Side-chain replacements in a minibinder against a nematode CTLH domain-containing protein

The starting design was a 63-residue minibinder that met its target, a CTLH domain-containing protein from Nematoda, through helices 1 and 3. All structures and outcomes described here were computed, and none was measured experimentally.

Target sequence: MFRFQLSLERETGVINGKYSDDLLFLRQLILDGQWDNALDFVEPLKSVQDFDFRQFRYLITKYKFFELLCVKLEPGPLHDNDFAVEELVECLKDLEHICPSPEDYRQLCALLTLPKLSDHVDFKNWNPSSARVECFHKRAIIGAI

Starting design: GLQSEIRGYIRMFEEGDLTAEEARRKAQEVIDAYVDSGEISETVADAFLEGAEVVLEELQAQQ

This is the structural model for those sequences.
């Protein structure tokens, strides 16, 4: 859990072991696909001026959306699960407010209705392990800590 | 479900079985039916409508 202690100690540098433990904990949440828990973990930093919480939320919610889309809605008997569609649209509701541009949002909505997602160059070889690693290495994620 | 029905109409446009206007109309009709039955919220309906419109616009531009 992030604490106000981290923000109070910034002038003295990053020598506190809690800072290193918080980074390791966030890394584990992302690599385990615990997207909502990752958002909750960094929520206390929402007001900190040098933390771009909007960009963090955008990246986490976008990668959650990709995983739901690619894992839960793949073609087959199980791909039309109503619960997965509802969760996808909840991600899109959040993304509408935090996307960098309206065009980025429109393109995310398009992924919901593409006739054959596996023909898309970015998704035909998509897998959750590599996507989670890619997400954690984004500067907005690592730089927040 | 709704997602596969909409994907189906867009695929029919791709294959020449529907015009873009027909696919758009059929997508709107099925979305409205799911809203009227209470199976989806208007927010879910708006997301699917936006997605269908974007995909149809992109596919039309490729012709």

On binder helix 1, Q3 hydrogen-bonded to the target's L112 backbone, while I6, R7 and I10 lay along its T113–P115 segment. On helix 3, V44 rested on the target's V89, F48 on V85 and L112, and V54 and V55 on A110. The backbone at G51 and A52 hydrogen-bonded to T113, and E50 and E57 formed salt bridges with R106.

Each candidate was made from, and compared with, the best design so far, called the parent. Throughout, residues numbered above 63 belong to the target and the rest to the binder.

(1) Q3R was predicted to strengthen binding. The arginine kept the hydrogen bond to the L112 backbone, lay against L73 and formed a salt bridge with E74. Its long stem and positive tip appeared to suit a site with both hydrophobic and acidic surface. This candidate became the parent.

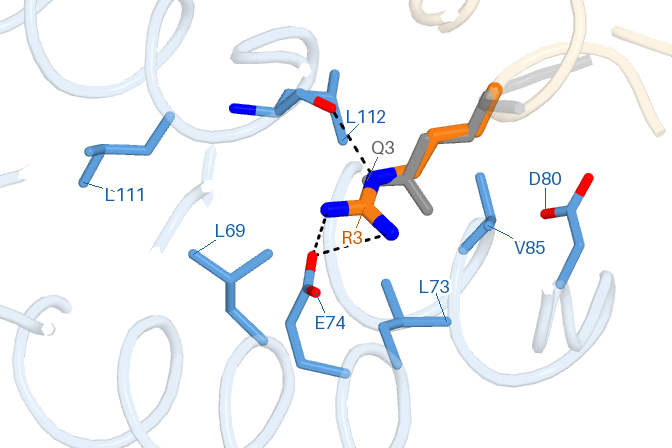
Q3R near target L73, E74 and L112, with the old side chain gray, the new one orange and target residues blue. These views use one predicted model apiece and draw its polar contacts as dashes; the text counts only contacts that most of the models share.

(2) A47Y ranked far worse. The helix 3 alanine had only grazed V89, L92, C109 and L112. Tyrosine made equally faint contacts, with E96, Y105 and C109, and binder T43 came away from K93. The ring was probably too large for the space.

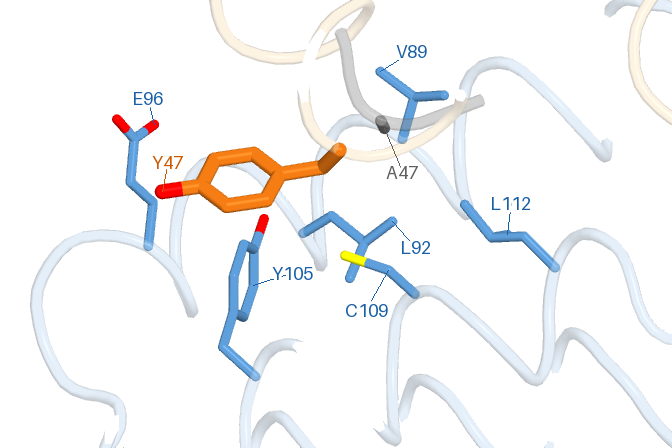
A47Y among target V89, L92, Y105 and C109.

(3) Together, E50L and V55A were expected to reduce affinity greatly. L50 exchanged the R106 salt bridge for contact with Y105, while A55 still touched L114 but no longer reached A110. Either loss on helix 3 could have contributed.

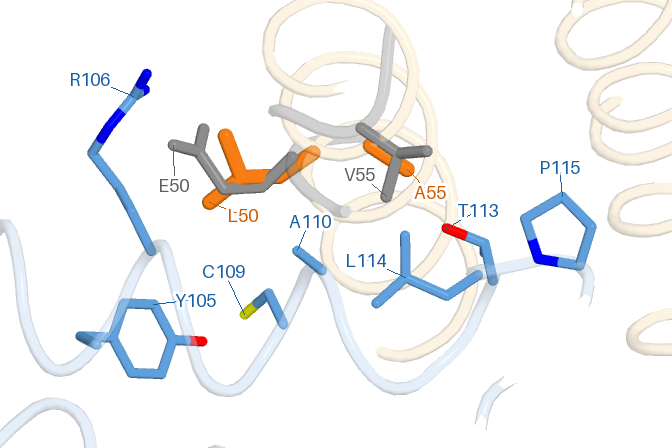
E50L and V55A beside target R106, C109, A110 and L114.

(4) The combination of R11E, A47G, G51P and E57D was predicted to be very harmful, and the binder could not be placed reliably. Proline lacks an amide hydrogen and distorts helices, so it plausibly disturbed the backbone's approach to T113, although its effect was not isolated.

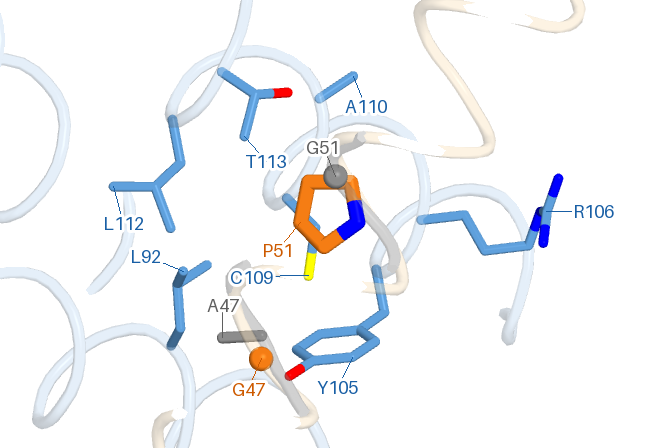
G51P and A47G near target L92, C109 and T113, with the variant laid onto the earlier design's pose.

(5) A candidate carrying R3H, I6T, V54I and E57A ranked far below the parent. Its position on the target was uncertain, leaving no new contacts to interpret. The replacements removed the side chains that had paired with E74 and, from position 57, with R106, and put a polar residue where I6 had covered T113.

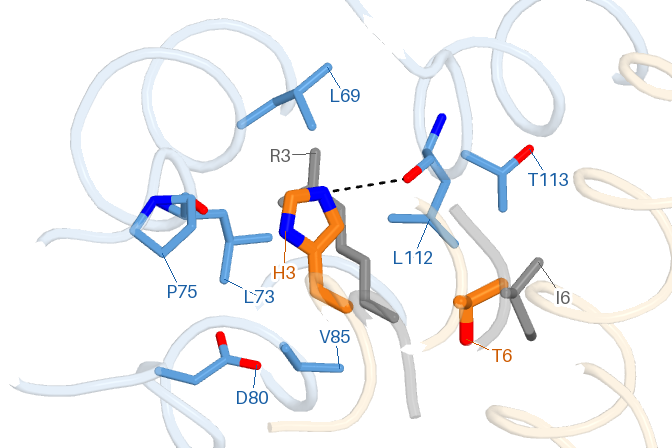
R3H and I6T near target L73, D80, L112 and T113.

(6) I10R, R11H, V44L and F48R were jointly predicted to weaken binding severely, and no dependable complex emerged. I10 had lain on T113 and P115, and F48 on V85 and L112. Placing charges on these largely nonpolar surfaces was a likely cost.

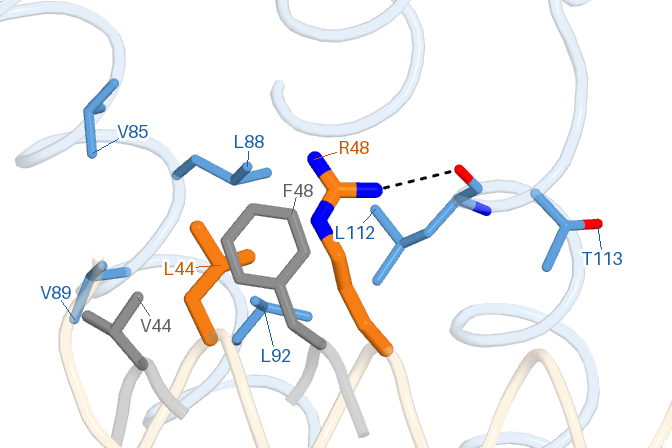
F48R and V44L facing target V85, V89 and L112.

(7) E50I was predicted to be harmless, with no clear gain. Isoleucine gave up the salt bridge but stayed against R106 and C109, and binder Y48's predecessor, F48, gained contact with T113. The charge at position 50 thus seemed dispensable when packing was preserved. The parent was retained.

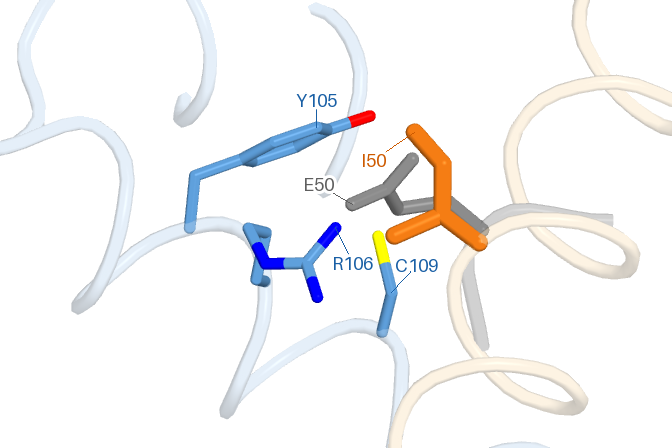
E50I beside target Y105, R106 and C109.

(8) E57K ranked worse. Glutamate had paired with R106, whereas lysine found no lasting partner. The reversal removed an attraction and may also have introduced repulsion from the target arginine.

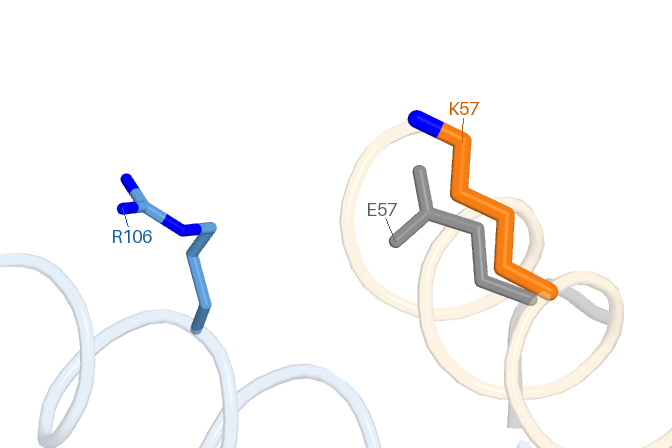
E57K opposite target R106.

(9) V54E was expected to reduce affinity. The glutamate kept valine's contacts with R106 and A110 and added a salt bridge to R106, but binder E58 lost its hydrogen bond to Q107. Partly burying a carboxylate against A110 may have cost more than the ion pair returned.

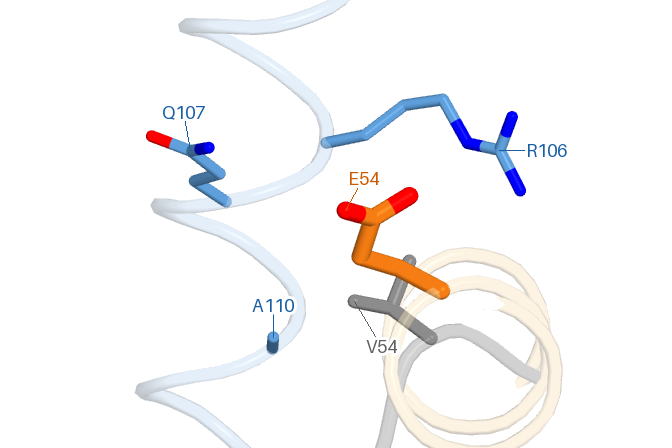
V54E near target R106, Q107 and A110.

(10) T43D, V44T, A47V and F48Y, all on helix 3, were together predicted to be helpful. D43 remained against K93, and Y48 against V85 and L112. T44 added a hydrogen bond to E86 while still touching V89, and V47 settled onto V89 and L92, apparently filling space that alanine had left open. No replacement could be credited alone, and all passed into the new parent.

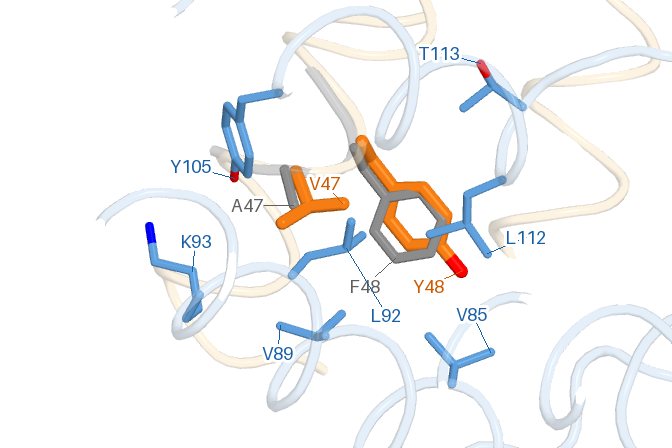
A47V and F48Y against target V85, V89, L92 and L112.

(11) With R11V, the ranking was essentially unchanged. Valine rested on P115, which the helix 1 arginine had only brushed, but this peripheral contact evidently added little. It was not carried forward.

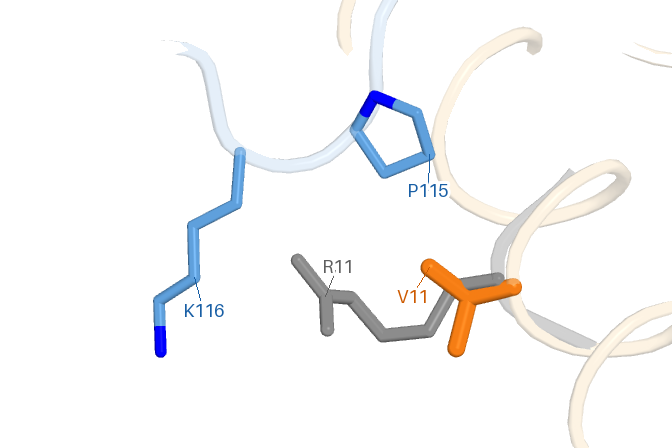
R11V beside target P115 and K116.

(12) Combining G1F, R11E, V47S and E50G was expected to reduce affinity sharply. The model gave no trustworthy placement. Serine and glycine withdrew the side-chain surface that had covered V89, L92 and C109, and glycine may have destabilized helix 3, but the contributions could not be separated.

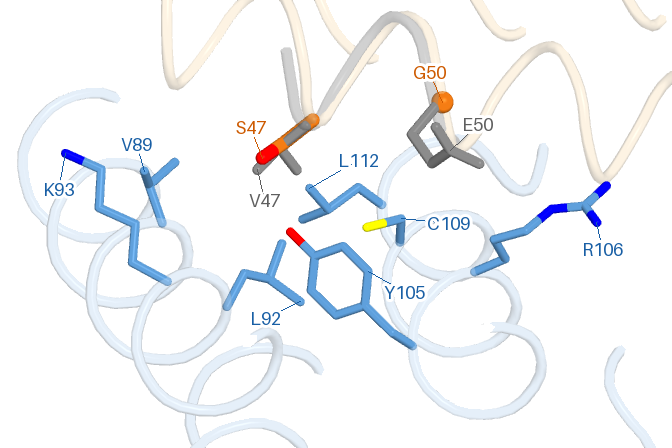
V47S and E50G near target V89, L92, R106 and C109.

(13) R3E with A52L ranked far worse. E3 lost arginine's contacts with L73, E74 and L112 and sat near the similarly charged D82. The parent's bonds from binder S4 to D80 and from R7 to E74 also disappeared. L52 only skimmed T113, without alanine's backbone hydrogen bond, so both charge and crowding were possible causes.

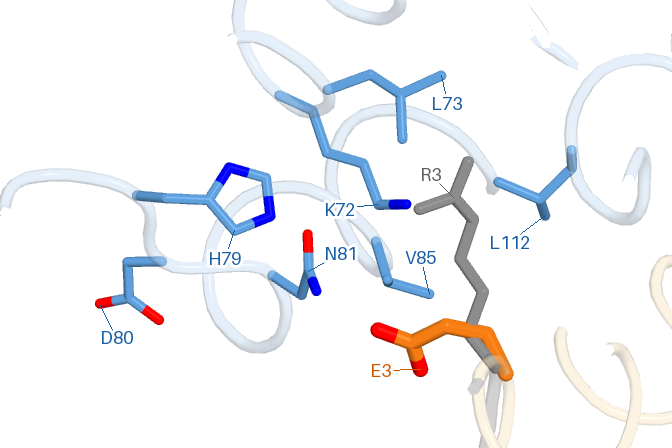
R3E near target L73, D80 and L112.

(14) The pair R7K and E58N was expected to enhance affinity. K7 kept the E74 salt bridge and lay on L114 and P115, though without arginine's hydrogen bonds to their backbone. N58 gave up the Q107 hydrogen bond but removed a negative charge near E103, which may have relieved repulsion. Binder I40 and S41 also gained contacts with D82 and E86, respectively. Both replacements entered the parent.

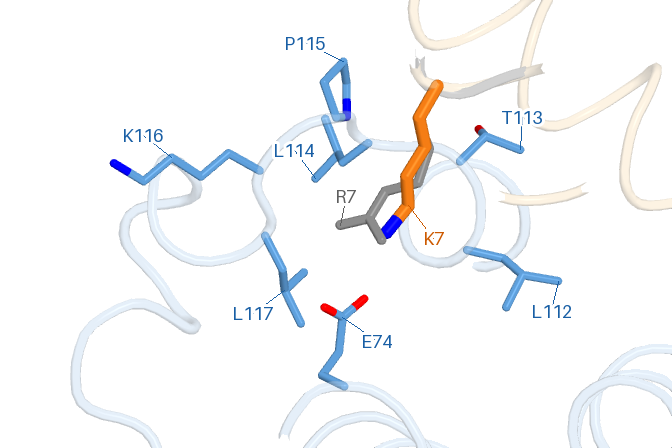
R7K near target E74, L114 and P115.

(15) G1L, K7E, T44G and G51I were predicted to be very harmful as a set, and the binding mode was left unresolved. Plausible liabilities included an acid facing E74, the loss of threonine's bond to E86, and a branched side chain where glycine had let helix 3 approach T113.

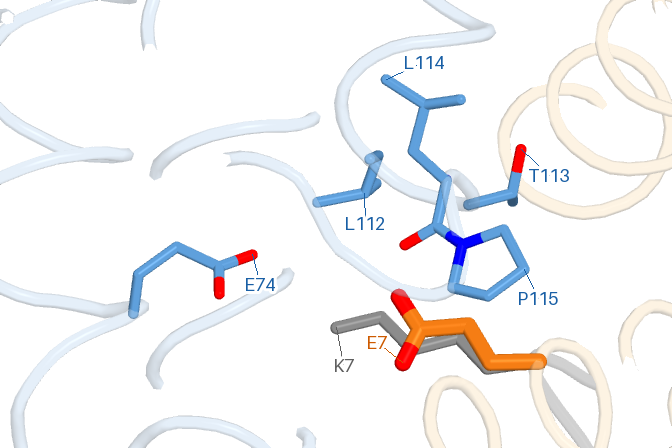
K7E near target E74 and P115, with the variant laid onto the earlier design's pose.

(16) V54W ranked about level with the parent. Tryptophan kept the contacts with R106 and A110, reached Q107 and hydrogen-bonded to E103, while binder Y48 lost touch with L112. The site appeared to accept bulk without rewarding it, and valine was kept.

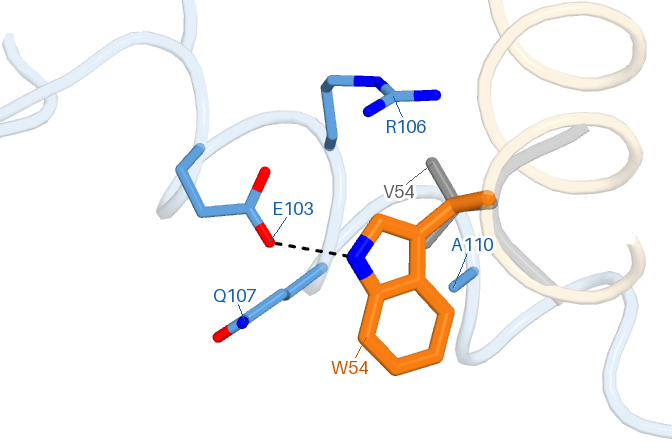
V54W among target E103, R106, Q107 and A110.

(17) R3A alone was predicted to weaken binding greatly. Arginine had engaged L73, E74, H79, D80 and L112, and alanine held none of them. Binder S4 also lost D80, and K7 lost E74, suggesting that R3 helped to seat the whole start of helix 1.

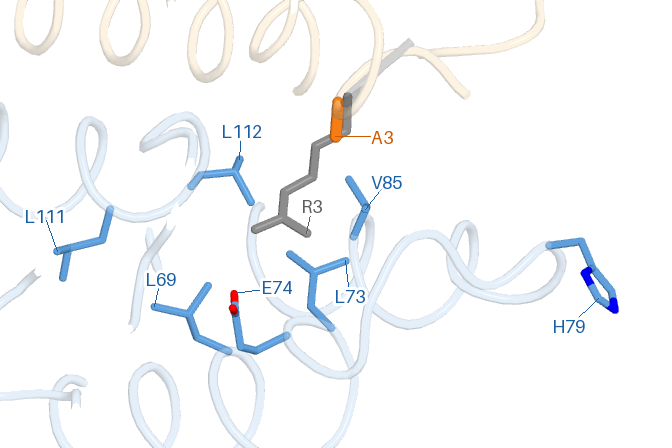
R3A near target L73, E74, H79 and L112.

(18) The candidate with G1N, K7T, I40R and T44N ranked far worse. New polar links formed from N1 to D82, R40 to E86 and N44 to K93. However, T7 lay on T113 and P115 without a salt bridge, and R3 lost its bonds to E74, H79 and D80. The new links apparently could not compensate for loosening helix 1.

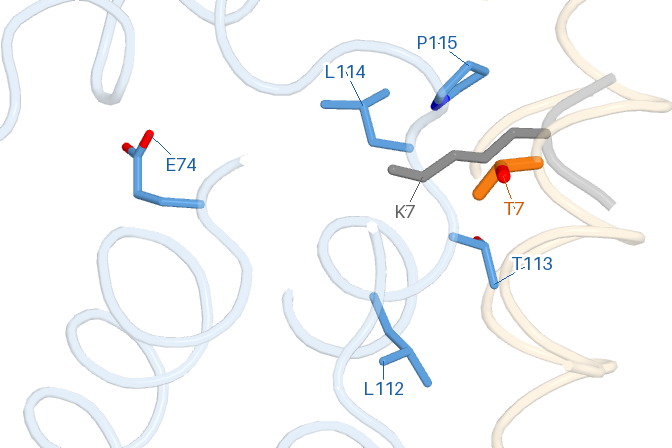
K7T near target E74, T113 and P115.

(19) L2F with E50K was expected to reduce affinity. F2 made only faint contact with V85, and the backbone bonds from binder positions 1–3 to D80 were lost. K50 left R106 for Y105 while still touching C109. Since isoleucine had been tolerated there, like-charge repulsion or the disturbed N-terminus seemed likelier causes than the missing salt bridge.

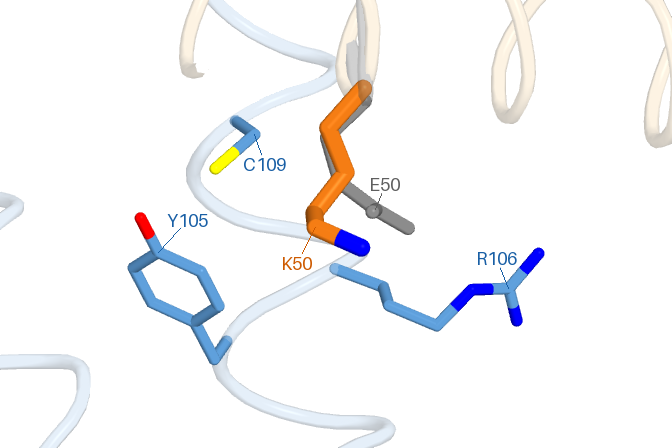
E50K beside target Y105, R106 and C109.

The best design overall was candidate 14, which carried Q3R, R7K, T43D, V44T, A47V, F48Y and E58N. It ranked far better than the starting design, and its interface was predicted with confidence.

Final design: GLRSEIKGYIRMFEEGDLTAEEARRKAQEVIDAYVDSGEISEDTADVYLEGAEVVLENLQAQQ

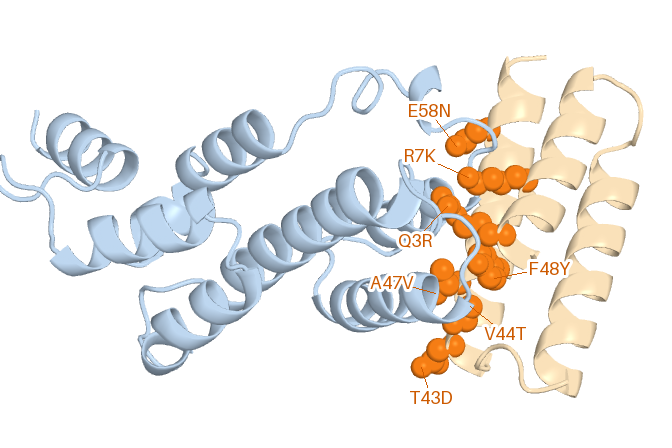
The final complex, with the target pale blue, the binder pale orange and side chains that differ from the start as orange spheres.

For this target, the predictions most clearly favored arginine at binder position 3, lying across L73 and L112 and pairing with E74. They also favored an acid at position 57 facing R106. Evidence from combined replacements supported a positive residue at 7, an undisturbed N-terminus beside D80, and a neutral residue at 58 near E103.

Between these polar sites, the preferred designs kept hydrophobic residues at 6, 10 and 55, a medium-sized one at 47, an aromatic ring at 48, and threonine at 44 to meet both E86 and V89. Small residues at 51 and 52 accompanied the backbone's close approach to T113. Positions 11, 50 and 54 tolerated some hydrophobic alternatives without gain. The predictions disfavored truncating R3, tyrosine at 47, glutamate at 54 and lysine at 57, and additional contacts did not by themselves improve predicted binding.